Mutational review of an antibody Fv against the Obg OCT domain

The target is the OCT domain of the GTPase Obg from Acetivibrio thermocellus.

Target sequence: YTAVEEEPFNIRKENGVFVVEGSWVQRLVRSVNFDNYESLQYFQRAIRRKGIVDALESMGINEGDTVRMYDLEFEYFR

Starting Fv, with VH and VL each numbered sequentially: VH: QVQLVQSGAEVKKPGASVKVSCKAFGYTFLKHQMHWVRQAPGQGLEWVGWIRPADAKTNYAQKFQGRVTMTRDTSISTAYMELSRLRSDDTAVYYCARIALFLFALDIWGQGTMVTVSS VL: DIQMTQSPSSVSASVGDRVTIACRASESVSDGLNWYQQRPGKAPQLLIYAASNLLSGVPSRFSGSGSGTDFTLTINSLQPEDFATYYCQQVLSSTWTFGGGTKLEIK

A model of the two together, with the target as the first chain:
């Protein structure tokens, strides 16, 4: 049996933008091919499994708000 | 207001080239691929390809390889599509459209540019 | 390239009707399929992404379903503004392809 250790992430709000940080987040963003449908679907599943989407929602994110993860910026959609 | 504004209609002879421009407003031009889609009169939509403005990487439909060149000028947030060796069946409305990354879909479209190739 | 076949090519219907439009892929595209609406003389507009997700602001009378090779767009209780041409599009492969379109006309 092996327990999976979760690396921390943090979220802060800067000038209306939700900024997500952490070494795990940075590695994920660097590993994903954003030109490829299946790679992008993997990214979306990974941030949900990590709890990042739930954390954003608990902070009151609305559809259309901007999320930033290092060099990646996108609009939140429910 | 997010929008894409394209250059005006063009009339060309077979064998010539055409360059259509697409200026982006109201969003960060560098962060979205720009796609090009054409539509011949009375026909369906046909994907031509995309350019990534940040590094100018392109990806073209096989049908257009060797005849299409996509470029951009980041200082004026403008994408370009050039089609060479025109023939009458290149007559179409040419649209630019930006990708919405996490939708993986074209959420904002330009008004279209009519290109007429007449022999 | 992955070929996308739409059927029917045209359909005539009345306001209030339910219409179903089919889209078939020549090989599996998983759920990587979008639907666009194009009104006469206008640019296309995105309706549905990833087979079944409505874009924000799209009326709930539109719905999408399917996975793999067979997909459906359904419009419940047609409104006058729904008379347009509808296109499916696969985005799974690096070469994107559209279906041939389905023209929805008023009866």
């Amino acid at each position: 049996y092996t327990a999976v250790e979760e690396e921390p992430f943090n979220i802060r709000k800067e000038n209306g933008v939700f900024v997500v940080e952490g070494s795990w987040v940075q590695r994920l963003v660097r590993s994903v091919n954003f030109d490829n449908y299946e790679s992008l679907q993997y990214f979306q599943r990974a941030i949900r499994r990590k709890g990042i989407v739930d954390a954003l929602e608990s902070m009151g994110i609305n559809e259309g708000d901007t999320v930033r993860m290092y060099d990646l910026e996108f609009e939140y959609f429910r | 207001q997010v929008q894409l504004v394209q250059s005006g209609a063009e009339v060309k002879k077979p064998g010539a080239s055409v360059k259509v421009s697409c200026k982006a407003f109201g969003y960060t031009f560098l962060k979205h691929q720009m796609h090009w889609v054409r539509q011949a009169p009375g026909q369906g939509l046909e994907w031509v390809g995309w350019i990534r403005p940040a590094d100018a990487k392109t990806n073209y439909a096989q049908k257009f390889q060797g005849r299409v060149t996509m470029t951009r000028d980041t200082s004026i947030s403008t994408a370009y599509m050039e089609l060479s060796r025109l023939r009458s069946d290149d007559t179409a409305v040419y649209y630019c459209a930006r990708i919405a990354l996490f939708l993986f879909a074209l959420d904002i479209w330009g008004q279209g540019t009519m290109v007429t190739v007449s022999s | 390239d992955i070929q996308m076949t739409q059927s029917p090519s045209s359909v005539s219907a009345s306001v209030g009707d339910r219409v179903t439009i089919a889209c078939r892929a020549s090989e599996s595209v998983s759920d990587g399929l979008n639907w666009y609406q194009q009104r006469p003389g206008k640019a296309p507009q995105l309706l549905i992404y990833a087979a079944s997700n409505l874009l924000s602001g799209v009326p709930s009378r539109f719905s999408g379903s399917g996975s793999g090779t067979d997909f459906t767009l359904t419009i419940n209780s047609l409104q006058p503004e729904d008379f347009a041409t509808y296109y499916c599009q696969q985005v799974l492969s690096s070469t994107w392809t559209f279906g041939g379109g389905t023209k929805l006309e008023i009866k």

All structures and effects on binding described here are computed, and none has been measured.

1. VH F104M, in CDR-H3, reduces predicted binding relative to the starting Fv. The phenylalanine lies against target D35, N36, Y37 and L40, where a loop runs into a helix. Methionine still reaches the helical Y37 and L40 but loses the loop residues, which suggests that a flexible chain covers this surface less well than a broad ring. Elsewhere, VH K31 loses its salt bridge to target E73, and VH D107 comes close to the like-charged target E75. The starting Fv remains the template.

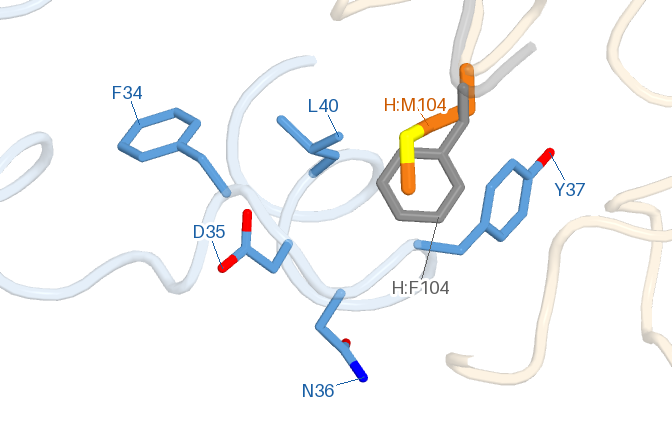
VH F104M beside target F34, D35, N36, Y37 and L40, with the old side chain in gray, the new one in orange and target residues in blue. Dashes in these pictures mark polar contacts in a single prediction; the text counts only contacts that most of the models share.

2. With VH K57H, in CDR-H2, predicted binding is essentially unchanged. The lysine forms a salt bridge with target D35, whereas the shorter, mostly neutral histidine makes no lasting contact. The bridge appears dispensable, perhaps because VH R52 and VH Q33 already provide polar partners for the same aspartate. The template keeps its lysine.

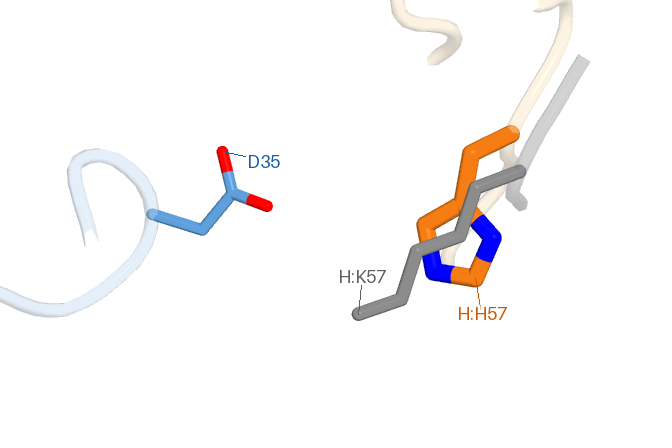
VH K57H and target D35.

3. The CDR-H1 pair VH F29S and VH L30K is predicted to be advantageous. Neither original residue engages the target steadily; afterwards, the serine only grazes target E73 and the lysine has no steady partner. The larger changes are among their neighbors. VH Y27 gains a hydrogen bond to target E73 and VH H32 to its backbone, while VH K31 gives up its salt bridge with E73 and settles against target D71. Replacing the hydrophobic residues may let the loop fit the target strand better, although their separate effects are unknown. Both mutations enter the template.

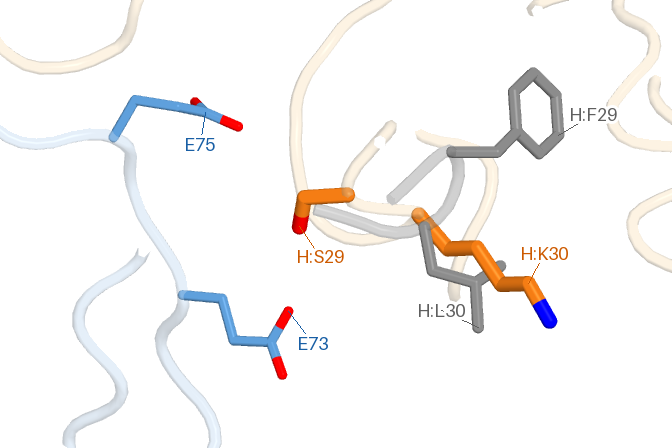
VH F29S and VH L30K near target E73 and E75, with the earlier binder overlaid on the new pose.

4. VH F102E, in CDR-H3, outperforms the template in silico. The phenylalanine contacts target Q44 and I47 on the helix, along with F74 and F77. Glutamate preserves the backbone hydrogen bond to Q44 and stays against F74 and F77, but gives up the packing with the helix. VL D31 also gains a hydrogen bond to target Q41. That bond may help, but the contacts do not readily explain why a charged residue is favored among aromatic rings. The glutamate is carried forward.

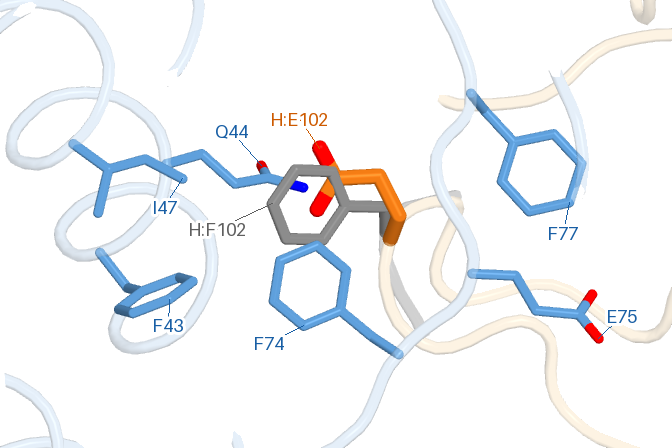
VH F102E among target F43, Q44, I47, F74, E75 and F77.

5. VH W50N, in CDR-H2, is computed to be strongly unfavorable. The tryptophan rests against target D35, and the much smaller asparagine has no stable contact. The loss extends into CDR-H3, where VH L101 leaves target F34 and VH F104 leaves D35, and VH K31 in CDR-H1 approaches the positive target R68. The indole probably both covers the target loop and supports the binder residues around it. The tryptophan stays.

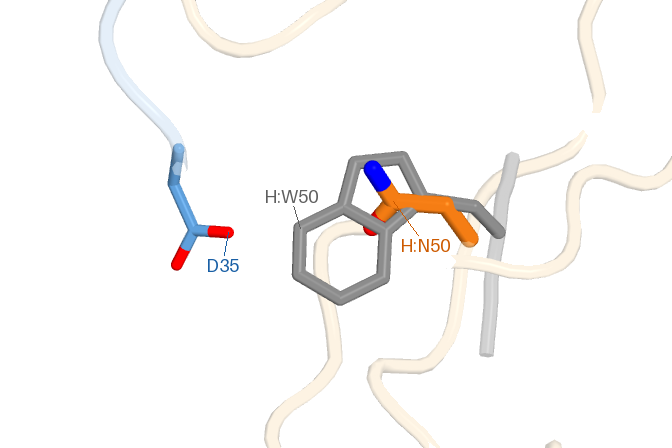
VH W50N next to target D35.

6. The design carrying VH S29K, in CDR-H1, is expected to be a weaker binder. Where serine only brushes target E73, lysine reaches target E75 and forms a salt bridge, and VH K31 gains one with target D71. However, the template's bridge from VH R98 to E75 disappears, as do the contact of VH L101 with target F74 and the backbone hydrogen bond from VL D31 to target Y37. The lysine seems to displace an existing partner, so its new ion pair comes at a cost. The template retains serine.

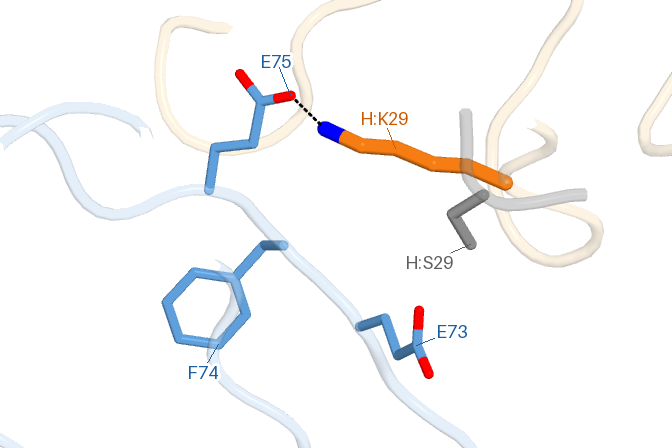
VH S29K alongside target E73, F74 and E75.

7. Combining VH L101V, VL A50W and VL V91Y sharply reduces predicted binding. In the template, the CDR-H3 leucine sits among target F34, L40 and F74, while VL V91 in CDR-L3 contacts target Y37 and VL A50 in CDR-L2 skims it. The mutant cannot be placed reliably on the target, so its contacts are unknown. Crowding of Y37 by the new aromatic residues is plausible, as is lost packing from the shorter valine, but no single mutation can be blamed. None is kept.

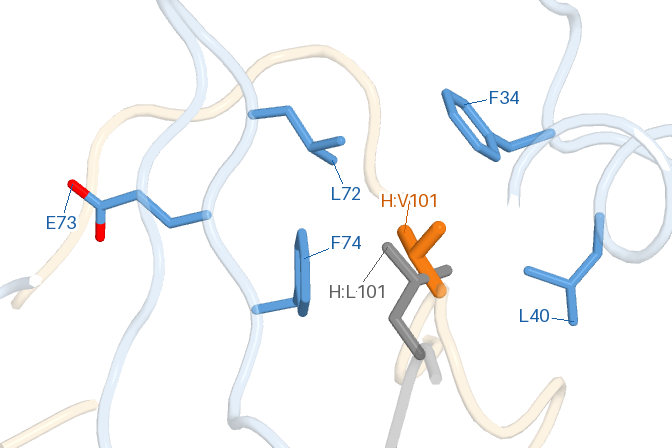
The VH L101V site with target F34, L40, L72, E73 and F74.

8. VH K31S, in CDR-H1, slightly improves predicted binding. The lysine lies against target D71 and hydrogen-bonds to its backbone. Serine bonds instead to the backbone of target E73, while VH Y27 loses its hydrogen bond to that residue. A short polar side chain may suit a close approach to the strand, even where the acidic surroundings would seem to invite a positive charge. This design becomes the template.

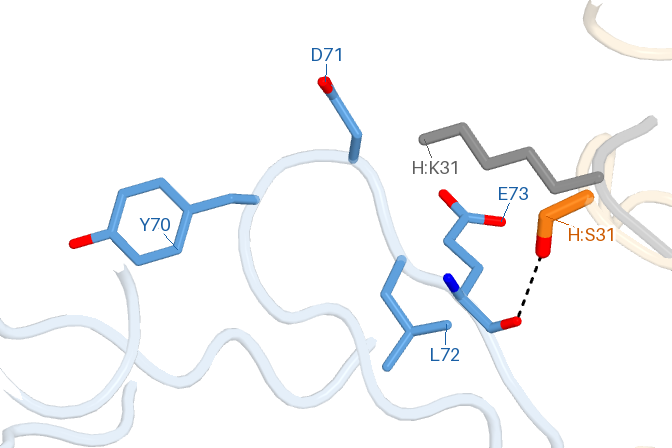
VH K31S with target Y70, D71, L72 and E73.

9. VH E102F, which restores the starting residue in CDR-H3, underperforms the template in silico. In the current template, the glutamate both touches target F77 and hydrogen-bonds to its backbone. Phenylalanine keeps the backbone bond to target Q44 and packs against F43, Q44, I47 and F74, but no longer engages F77. The result agrees with design 4 and suggests that extra hydrophobic contact here is not enough in itself; the polar link to F77 may be worth more in this setting. The glutamate stays.

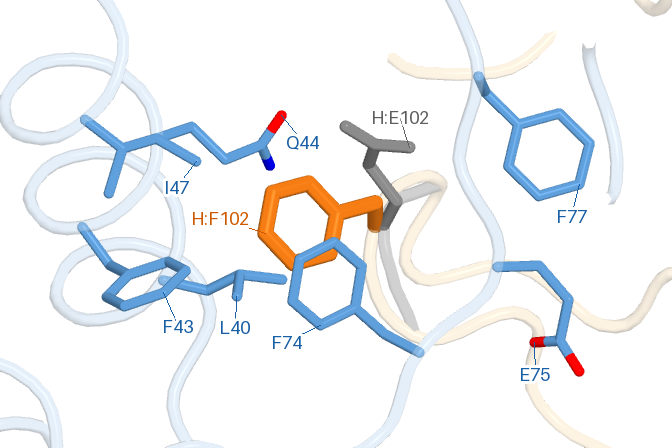
VH E102F among target L40, F43, Q44, I47, F74, E75 and F77.

10. Together, VH S29F, VH L101T and VH E102L are predicted to be tolerated, with no clear gain or loss. VH F29 loses the serine's faint contact with target E73. VH T101 only skims target L40 and F74, where leucine rested against F34 and F74. VH L102 keeps the backbone bond to target Q44 and exchanges the F77 interactions for packing with F43, Q44 and F74. Meanwhile, VH S31 engages target E73 more fully and VH D107 no longer sits close to target E75. Gains and losses may cancel, so the individual mutations need not be neutral. The template is unchanged.

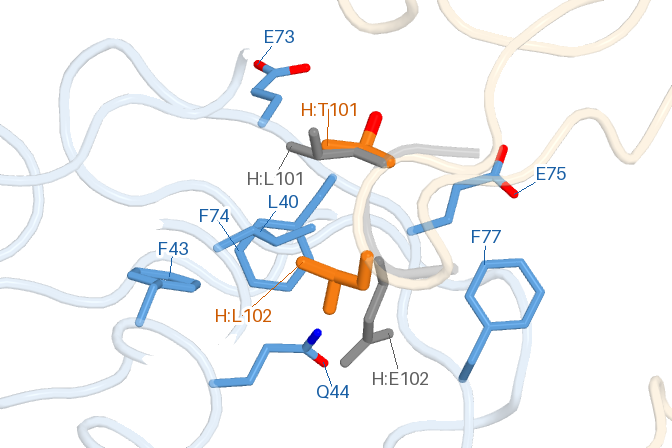
VH E102L and VH L101T with target L40, F43, Q44, E73, F74, E75 and F77.

11. VH F104N, in CDR-H3, is predicted to be severely damaging. A small polar amide replaces the ring that spans target D35, N36, Y37 and L40, and no dependable bound arrangement emerges. Taken with the milder loss for methionine in design 1, this suggests that the site needs hydrophobic bulk and is best served by a flat ring. The phenylalanine is retained.

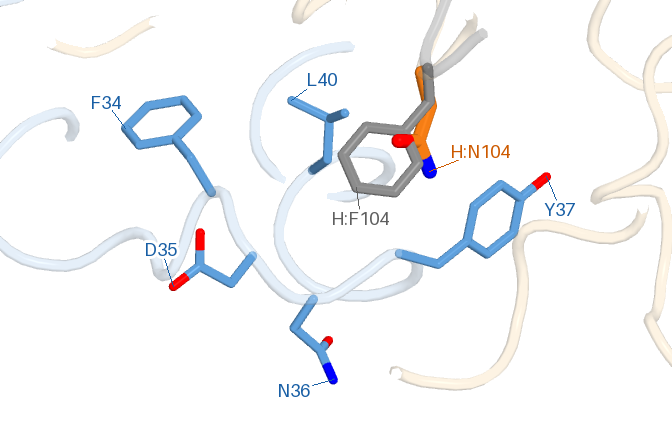
The VH F104N site with target F34, D35, N36, Y37 and L40.

12. With VH L101I, VH E102W and VL S30K, predicted binding is improved. The isoleucine keeps target F74 but loses F34. Tryptophan retains the hydrogen bonds to target Q44 and the F77 backbone while spreading across Q44, I47, F74 and F77; an indole offers both a broad surface and a hydrogen-bond donor. In CDR-L1, where serine had no steady partner, VL K30 lies against target E38 and forms a salt bridge. VH H32 also gains a hydrogen bond to target E75, and VH D107 is no longer close to that acid. The tryptophan and lysine are both plausible contributors, but this design does not separate them. All three mutations join the template.

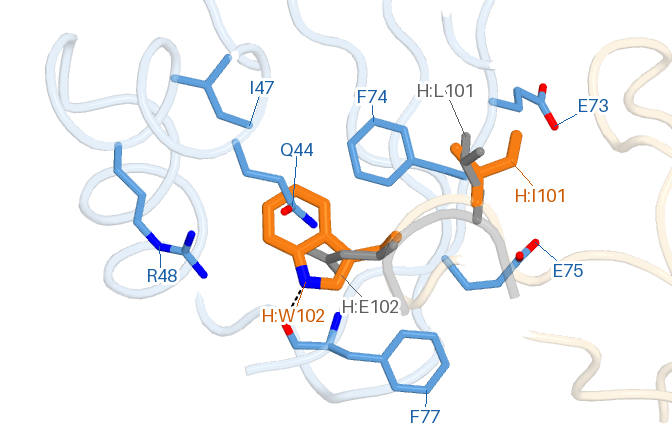
VH E102W and VH L101I with target Q44, I47, R48, E73, F74, E75 and F77.

13. The combination of VH T28H, VH R98N and VL A50V is computed to be unfavorable. VH position 28, in CDR-H1, has no steady contact with either side chain, and the CDR-L2 valine adds only a glancing approach to target Q41 beside Y37. At the base of CDR-H3, asparagine loses the arginine's salt bridge to target E75. VH S29, S31 and H32 also lose interactions with target E73 and E75, although VH Y27 finds new ones with T66, R68 and E73. A looser hold on the acidic strand is a likely cause, though it cannot be assigned to one mutation. None is carried forward.

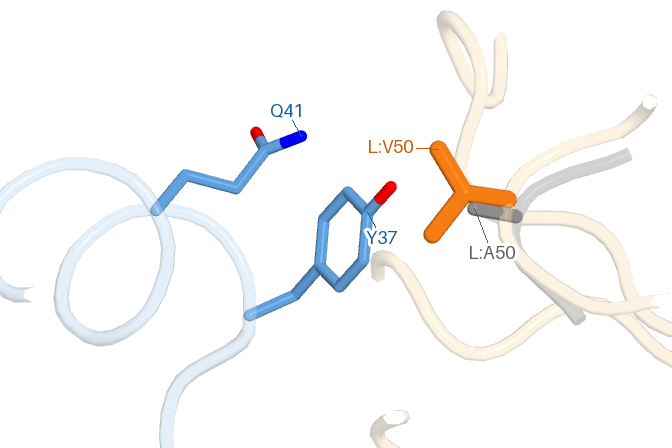
VL A50V near target Y37 and Q41.

14. VH I99L with VH W102L, both in CDR-H3, is expected to give a weaker binder. Neither residue at VH position 99 contacts the target steadily. VH L102 preserves the backbone bond to target Q44 and the packing with Q44 and F74, but loses I47 and all engagement of F77. VH H32 also loses its bond to target E75, and VH D107 again lies near that acid. This is consistent with a benefit from the indole's reach and hydrogen bonding, although an indirect effect of VH I99L cannot be excluded. Neither mutation is kept.

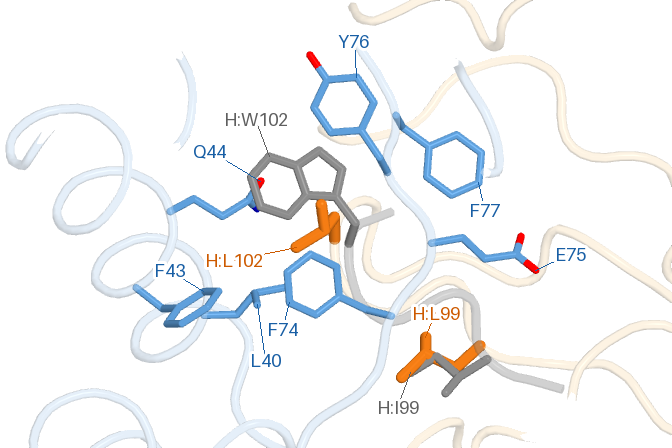
VH W102L and VH I99L with target L40, F43, Q44, F74, E75, Y76 and F77.

Design 12 is the best overall. It has a confidently modelled interface and is predicted to bind far better than the starting Fv, from which it differs by VH F29S, L30K, K31S, L101I and F102W, and by VL S30K.

Final Fv: VH: QVQLVQSGAEVKKPGASVKVSCKAFGYTSKSHQMHWVRQAPGQGLEWVGWIRPADAKTNYAQKFQGRVTMTRDTSISTAYMELSRLRSDDTAVYYCARIAIWLFALDIWGQGTMVTVSS VL: DIQMTQSPSSVSASVGDRVTIACRASESVKDGLNWYQQRPGKAPQLLIYAASNLLSGVPSRFSGSGSGTDFTLTINSLQPEDFATYYCQQVLSSTWTFGGGTKLEIK

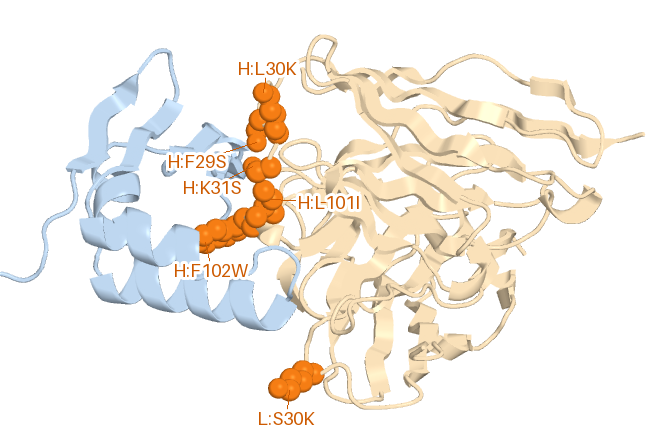
The whole final complex, with the target in pale blue, the binder in pale orange and side chains that differ from the start as orange spheres.

Against this target, the predictions favor a hydrophobic CDR-H3 flanked by polar contacts. VH 104 does best as phenylalanine over target D35, N36, Y37 and L40, with VH W50 also covering D35. Aliphatic residues at VH 101 and 103 meet target F74 and F77. At VH 102, the best design has tryptophan, which reaches from the helix to F77 and bonds to its backbone. Glutamate also outperforms phenylalanine there in silico, so hydrophobicity alone is a poor guide.

Along the acidic target strand, the predictions favor serines at VH 29 and 31 near E73, with VH H32 and R98 partnering E75. VH Q33 and R52 meet target D35, where the bridge from VH K57 appears optional. In the best design, VL K30 pairs with target E38, VL D31 hydrogen-bonds to Y37 and Q41, and VL V91 and L92 rest against Y37 and E38 respectively.

The predictions argue most clearly against small polar replacements for VH W50 or F104, and they also disfavor lysine at VH 29, which appears to compete with VH R98. On the less certain evidence of combined mutations, they discourage removing VH R98, shrinking VH W102 to leucine, or placing bulky aromatics at both VL 50 and VL 91 beside target Y37.